# Designing a minibinder against Salmonella SpvD

The target was SpvD, a virulence protein from Salmonella dublin. The site on it consisted mostly of loops, with a small contribution from helical residues.

Target sequence: MRVSGSASSQDIISRINSKNINNNDSNEVKRIKDALCIESKERILYPQNLSRDNLKQMARYVNNTYVHYSGNCVLLSACLHYNIHHRQDILSSKNTASPTVGLDSAIVDKIIFGHELNQSYCLNSIDEVEKEILNRYDIKRESSFIISAENYIAPIIGECRHDFNAVVICEYDKKPYVQFIDSWKTSNILPSLQEIKKHFSSSGEFYVRAYDEKHD

Starting binder, 75 residues long: QYSPDFDEGDEEFQFIVADTLQELLFALGIAAEKGDVEKFDELLQIIEEIMAKYAHPELTAQVRQIVEDIRAILQ

Predicted complex (target, then binder):
Amino acid sequence: MRVSGSASSQDIISRINSKNINNNDSNEVKRIKDALCIESKERILYPQNLSRDNLKQMARYVNNTYVHYSGNCVLLSACLHYNIHHRQDILSSKNTASPTVGLDSAIVDKIIFGHELNQSYCLNSIDEVEKEILNRYDIKRESSFIISAENYIAPIIGECRHDFNAVVICEYDKKPYVQFIDSWKTSNILPSLQEIKKHFSSSGEFYVRAYDEKHD
Amino acid sequence: QYSPDFDEGDEEFQFIVADTLQELLFALGIAAEKGDVEKFDELLQIIEEIMAKYAHPELTAQVRQIVEDIRAILQ
Repeated sequence: MRVSGSASSQDIISRINSKNINNNDSNEVKRIKDALCIESKERILYPQNLSRDNLKQMARYVNNTYVHYSGNCVLLSACLHYNIHHRQDILSSKNTASPTVGLDSAIVDKIIFGHELNQSYCLNSIDEVEKEILNRYDIKRESSFIISAENYIAPIIGECRHDFNAVVICEYDKKPYVQFIDSWKTSNILPSLQEIKKHFSSSGEFYVRAYDEKHD
Repeated sequence: QYSPDFDEGDEEFQFIVADTLQELLFALGIAAEKGDVEKFDELLQIIEEIMAKYAHPELTAQVRQIVEDIRAILQ
């Protein structure tokens, strides 16, 4: 199902062009402006209860290149979190100009969400991340998250900071489970817990971040 | 550009090839930013070899554009 593009993203356009953000962080804002794409024509709509197939489609949409060259995982993960919140394919990201200089998550948060997202205390393993996510789902029914990992080990590249996503899937008559999503990859976008663990040493450093409707 | 004439297995393989090239392109960019010409040439040779063996023309074209962008950093 598709609908015409709408003014729902006008706040993002206003924020990215605002005098305050451009005066303080003009180079970073330009990097984000050059990479961020906002769907203005017809948007794909998704059901409230997202399936694994829905998430795969949304994750592929967010990555607006066939091959990724840059450290844009911060923008990709924010775009996906935003699109999941709206149940629409709205935001996507191109490659940024530099592979070694990632994007500032505080500035991306302010542009996309209007404020810095709250983040958890430091978590030390992906298992702890999974537990924290399920706890937040159980307590607050939060179901979509950005995961910031400080010790991600990419083949060839080595250790780097990496942002990716997690969504709680709750199928009828089944226990909820966490699906990790990495839009930065072109294959294995929906890694299993065991697959994502391969990217971390035993002493990881993780933060769980999410849009908090009450913060508004 | 995803034609319905392609086998789904063939297209899935192209995503795997793209994923491999992505990691090499990222490493190529790091070498360029450091001015490490020897590493740059080594990585580019590997990228070209993989493309020649496995990449469909559309993927090849995208990778070559990225390589040209990265080469500009080196200069």

All structures and binding outcomes here were computed, not measured. Each candidate was built on the current lead, meaning the best design so far, and compared with it.

## The binder's first and third helices

Glutamate in place of Gln62, in the binder's third helix, left predicted affinity about the same. The starting design had no reliable placement on SpvD. Glu62 was modelled against target Tyr66 and Val67, hydrogen bonding to their backbone, but the replacement was not kept.

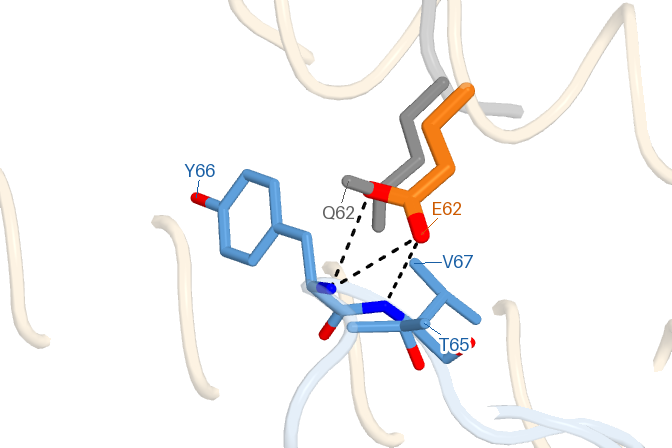
Glutamate (orange) in place of binder Gln62 (gray), with target Thr65, Tyr66 and Val67 in blue. Each close-up shows one of several predicted models, with close polar atoms joined by dashes; the description keeps to bonds found in a majority of the models.

Phenylalanine in place of Ile73, farther along that helix, also made no real difference in silico. With either hydrophobic side chain, the binder's position remained uncertain.

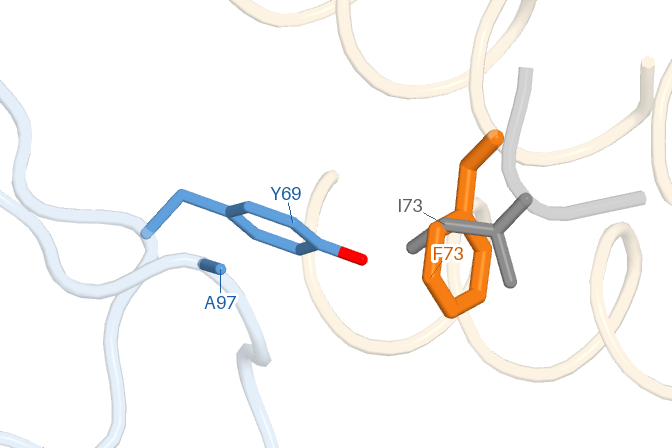
Phenylalanine in place of binder Ile73, with target Tyr69 and Ala97.

Leucine in place of Gln22, in the first helix, was probably a poorer predicted binder. It removed an amide capable of hydrogen bonding, but neither model was reliable enough to supply an explanation.

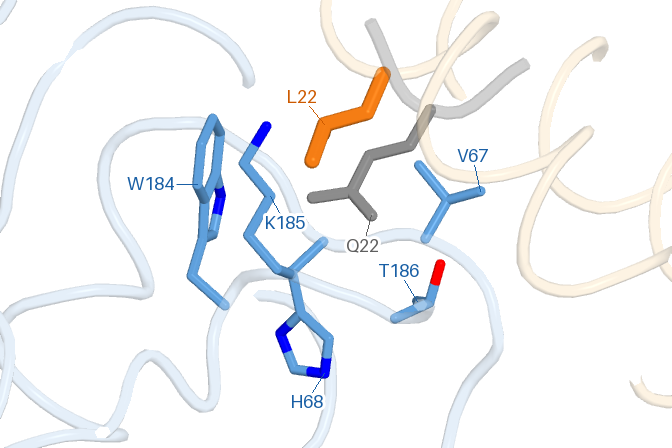
Leucine in place of binder Gln22, with target Val67, His68 and Trp184.

Lysine in place of Tyr2, threonine in place of Asp19 and leucine in place of Ile70 together scored level with the start. These lay in a binder loop, the first helix and the third helix, respectively, and none had trustworthy contacts.

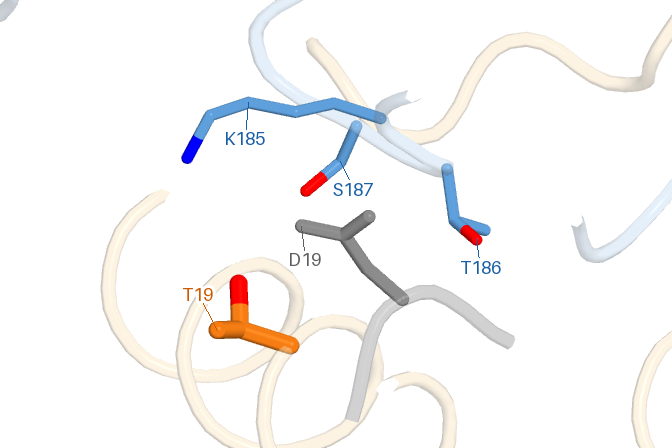
Threonine in place of binder Asp19, with target Lys185, Thr186 and Ser187.

The calculation was also indifferent to glutamate in place of Phe26. This first-helix carboxylate hydrogen bonded to target Trp184 and the backbone of Ser70, and its side chain touched Ile157. Despite those plausible contacts, the starting design remained the current lead.

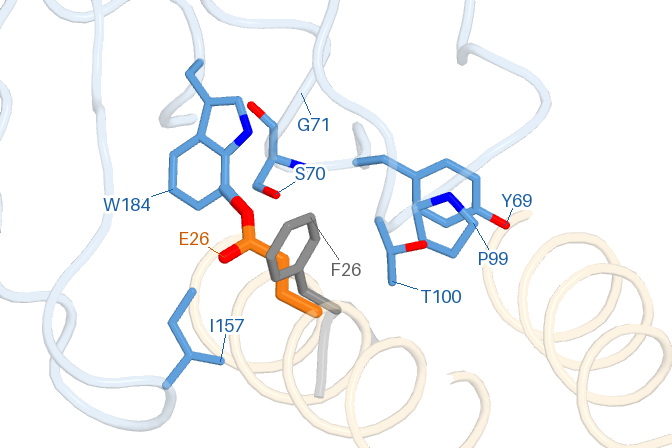
Glutamate in place of binder Phe26, with target Ser70, Ile157 and Trp184.

## The first helix opposite target Trp184

Tyrosine in place of Glu23 gave a far better predicted binder. The previously unsettled design now had a defined position, with its new ring against target Ala154, Pro155, Ile156, Ile157 and Trp184, and a hydrogen bond to Lys185. This largely nonpolar patch probably suited an aromatic ring much better than a carboxylate, which is costly to strip of water. The candidate became the current lead.

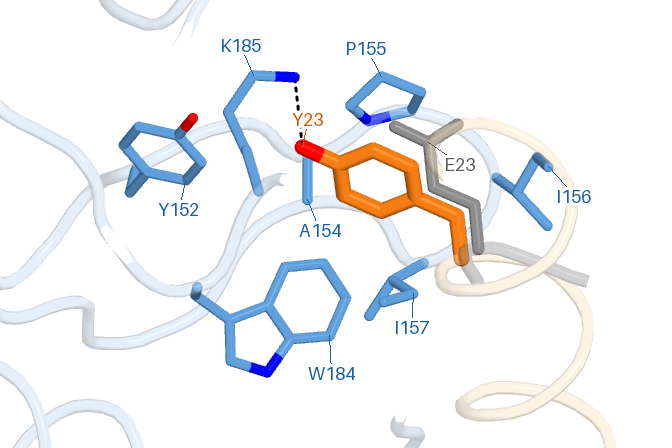
Tyrosine in place of binder Glu23, with target Ala154 through Ile157, Trp184 and Lys185.

With valine in place of Gln22, predicted affinity was lower. Both side chains touched target Val67, His68 and Trp184, but glutamine also hydrogen bonded to the His68 side chain and to the backbone of His68 and Trp184. Valine's side chain could make none of those bonds, which likely explained the decline. Binder Asp19 also lost its bond to the backbone of target Ser187, and Gln22 was retained.

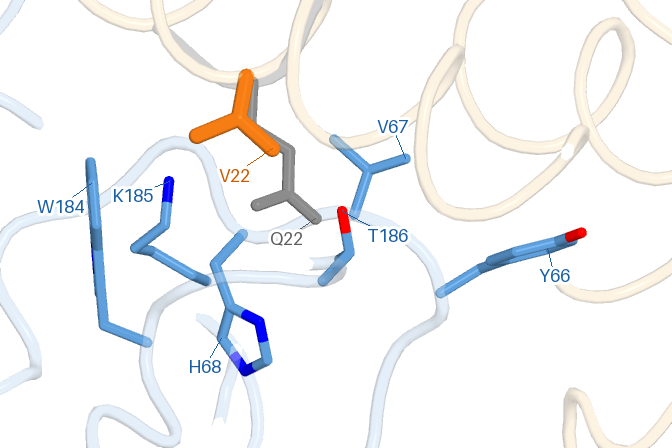
Valine in place of binder Gln22, with target Val67, His68 and Trp184.

A candidate with glycine in place of Ala18, asparagine in place of Gln22 and alanine in place of Phe26 roughly tied with the current lead by the score. Position 18 made little contact either way, while Asn22 hydrogen bonded to target His68 and Thr186. Phe26 had covered target Tyr69, Ser70, Gly71 and Ile157, whereas alanine reached only Ile157. Gains and losses may have cancelled, and nothing was carried forward.

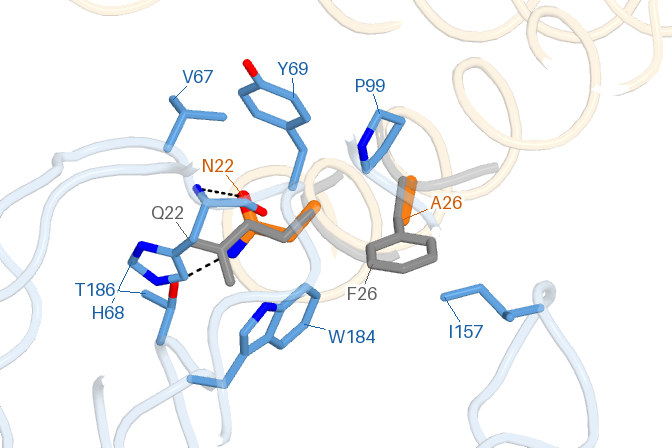
Asparagine in place of binder Gln22 and alanine in place of Phe26, with target His68, Ile157 and Thr186.

Tryptophan in place of Phe26 outperformed the current lead in silico and was adopted. The larger ring kept contact with target Ile157 and exchanged the stretch from Tyr69 to Gly71 for Cys160 and Trp184. Covering that hydrophobic surface may have outweighed the loss of binder Gln22's hydrogen bond to the side chain of target His68.

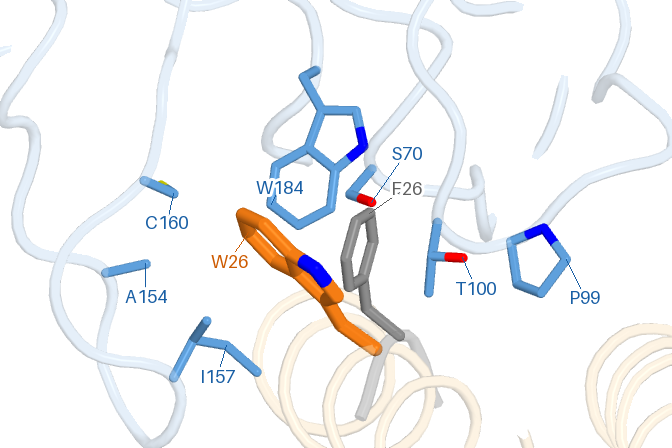
Tryptophan in place of binder Phe26, with target Ile157, Cys160 and Trp184.

## Across the site, from target Tyr66 to Ile157

Tyrosine in place of Phe15, methionine in place of Trp26 and glutamate in place of Gln62 left predicted affinity essentially unchanged. Tyr15 preserved the old ring's contacts. Met26 still touched target Ile157 and Trp184, trading Cys160 for Tyr69 and Ser70, and Glu62 kept a bond to the backbone of target Tyr66 but not Val67. A flexible hydrophobic residue seemed acceptable at position 26 in this combination, though the set was not adopted.

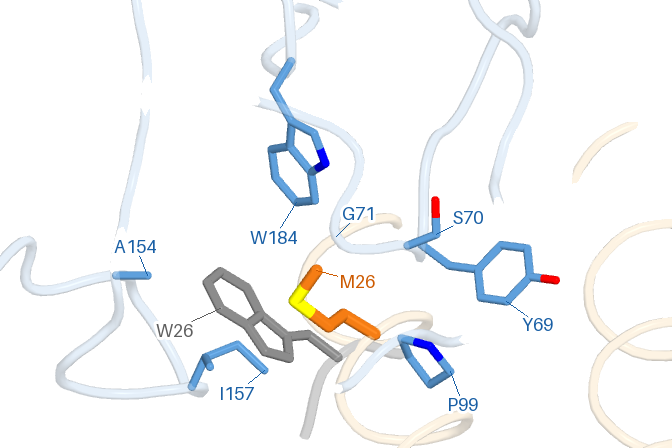
Methionine in place of binder Trp26, with target Tyr69, Ser70, Ile157 and Trp184.

On its own, tyrosine in place of Phe15 was neither favored nor disfavored by the calculation. Either ring, projecting from the first helix, rested against target Arg60, Tyr66 and Thr186, with the binder backbone hydrogen bonded to Thr186. The added hydroxyl found no bonding partner on SpvD, and the current lead stood.

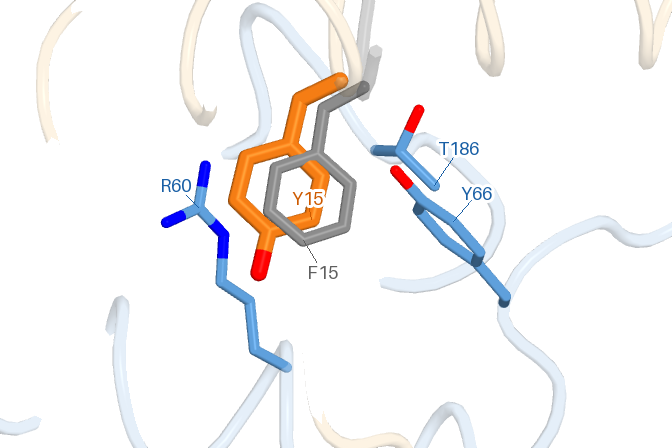
Tyrosine in place of binder Phe15, with target Arg60, Tyr66 and Thr186.

Combining tyrosine in place of Phe15, asparagine in place of Gln22 and alanine in place of Trp26 proved slightly superior by the score. Gln22 had bonded to the target backbone at His68 and Trp184; the shorter Asn22 did so at Tyr66 and His68. Tyr15 kept the existing contacts, and Ala26 touched only target Ile157, which binder Tyr23 now reached again. The small gain could not be assigned to one replacement, and all three joined Tyr23 in the current lead.

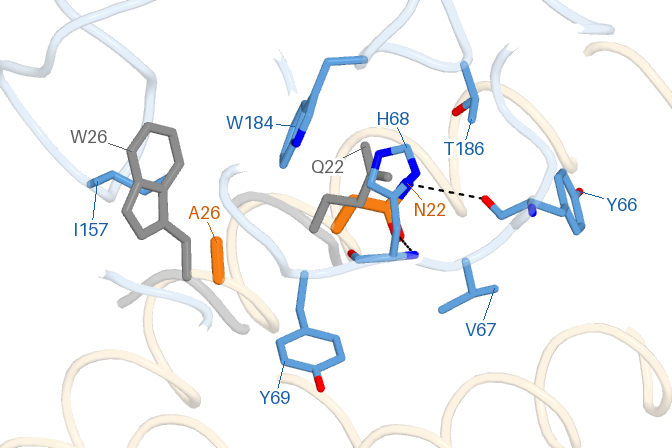
Asparagine in place of binder Gln22 and alanine in place of Trp26, with target Tyr66, His68, Ile157 and Trp184.

## The target loops around His68 and Pro99

Glycine in place of Ala18, glutamine in place of Glu33 and glutamate in place of Gln62 produced a far poorer predicted binder. Ala18 had rested on target Tyr66, which glycine only grazed, and binder Gln14 and Asn22 lost their hydrogen bonds to that residue. Gln33, late in the first helix, kept the bonds to target Ser98 and Thr100 but lost contact with Pro99. Glu62 gained bonds to the target backbone at Tyr66 and Val67. Glycine may have loosened the helix, although it had appeared earlier in a neutral combination, and the altered charges could also have mattered. The candidate was dropped.

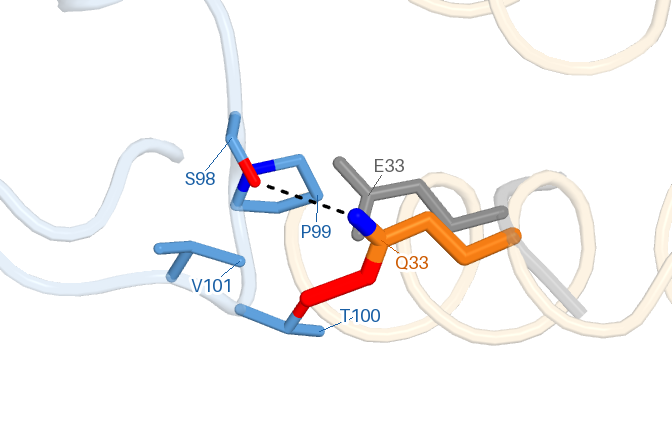
Glutamine in place of binder Glu33, with target Ser98, Pro99 and Thr100.

Isoleucine in place of Leu25 performed about as well as the current lead in silico and was not kept. Leucine had leaned from the first helix onto target Tyr69, while its isomer merely brushed Val67. That particular Tyr69 contact was apparently dispensable, or shifts elsewhere made up for it.

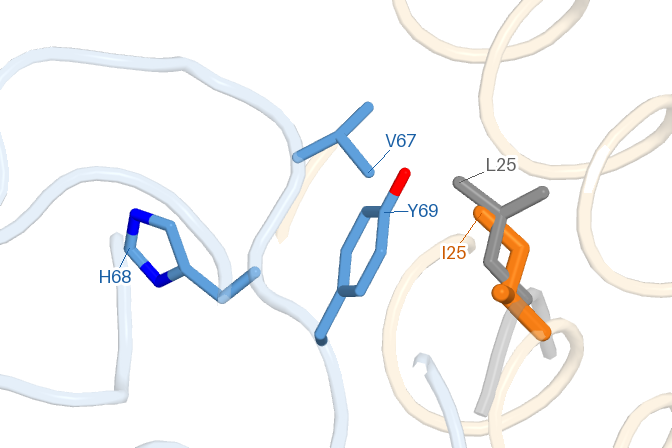
Isoleucine in place of binder Leu25, with target Val67, His68 and Tyr69.

Glutamine in place of Asn22 was disfavored by the calculation, so asparagine stayed. The longer amide again bonded to the target backbone at His68 and Trp184, giving up Tyr66. Binder Gln14 and Ala18 also lost interactions with target Tyr66, and binder Glu12 lost its salt bridge to target Lys56. This single reversal showed that asparagine scored better in this background, perhaps because its shorter reach seated the helix more snugly.

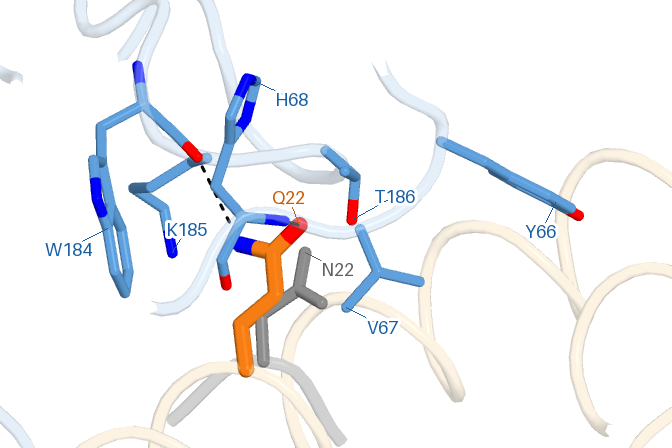
Glutamine in place of binder Asn22, with target Tyr66, His68 and Trp184.

With tyrosine in place of Asn22, leucine in place of Tyr23 and phenylalanine in place of Ile66, predicted affinity was far lower. The binder could no longer be placed reliably. It had lost the amide that bonded to the target backbone, the ring on the hydrophobic patch, and a third-helix isoleucine that lay against target Val67 and Tyr69. Any of these could have contributed, and the set was discarded.

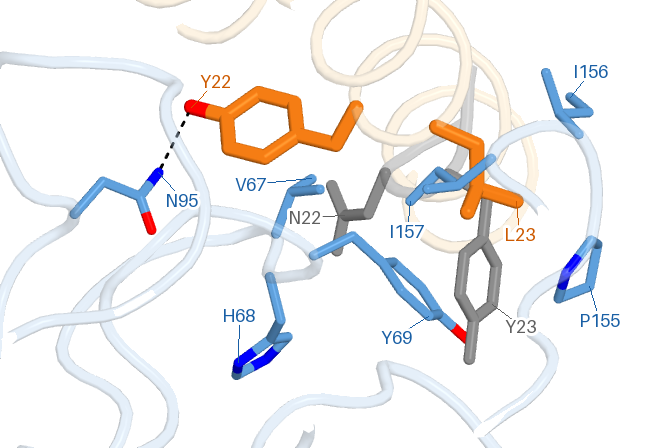
Tyrosine in place of binder Asn22 and leucine in place of Tyr23, with target His68, Pro155, Ile156 and Ile157.

## The interface as a whole

The best design carried tyrosine in place of Phe15, asparagine in place of Gln22, tyrosine in place of Glu23 and alanine in place of Phe26. It was a far better predicted binder than the start, and its interface was modelled with moderate confidence.

Final sequence: QYSPDFDEGDEEFQYIVADTLNYLLAALGIAAEKGDVEKFDELLQIIEEIMAKYAHPELTAQVRQIVEDIRAILQ

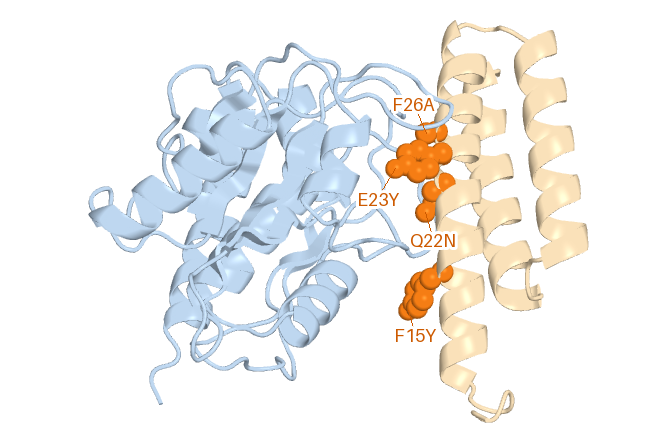
The final complex, with SpvD in pale blue, the binder in pale orange and side chains that differ from the start as orange spheres.

Above all, the predictions favored tyrosine at binder position 23, against target Ala154 through Ile157 and Trp184. Next door, at position 22, they favored an amide able to hydrogen bond to the target backbone, with asparagine preferred in the final background. Position 26 was more permissive: tryptophan beat phenylalanine, yet alanine served alongside Asn22. Either phenylalanine or tyrosine suited position 15.

The model also placed binder Glu12 in salt bridges with target Lys56 and Arg60, and binder Asp19 in one with target Lys185. Binder Glu33 hydrogen bonded to target Ser98 and Thr100, while hydrophobic third-helix residues covered target Tyr66, Val67, Tyr69 and Pro99. The importance of these supporting contacts was less well established.

The predictions argued against glutamate at binder position 23, a nonpolar side chain at 22 and, more tentatively because it was never tried alone, glycine at 18. What they favored was a helix presenting an aromatic ring and a short amide side by side.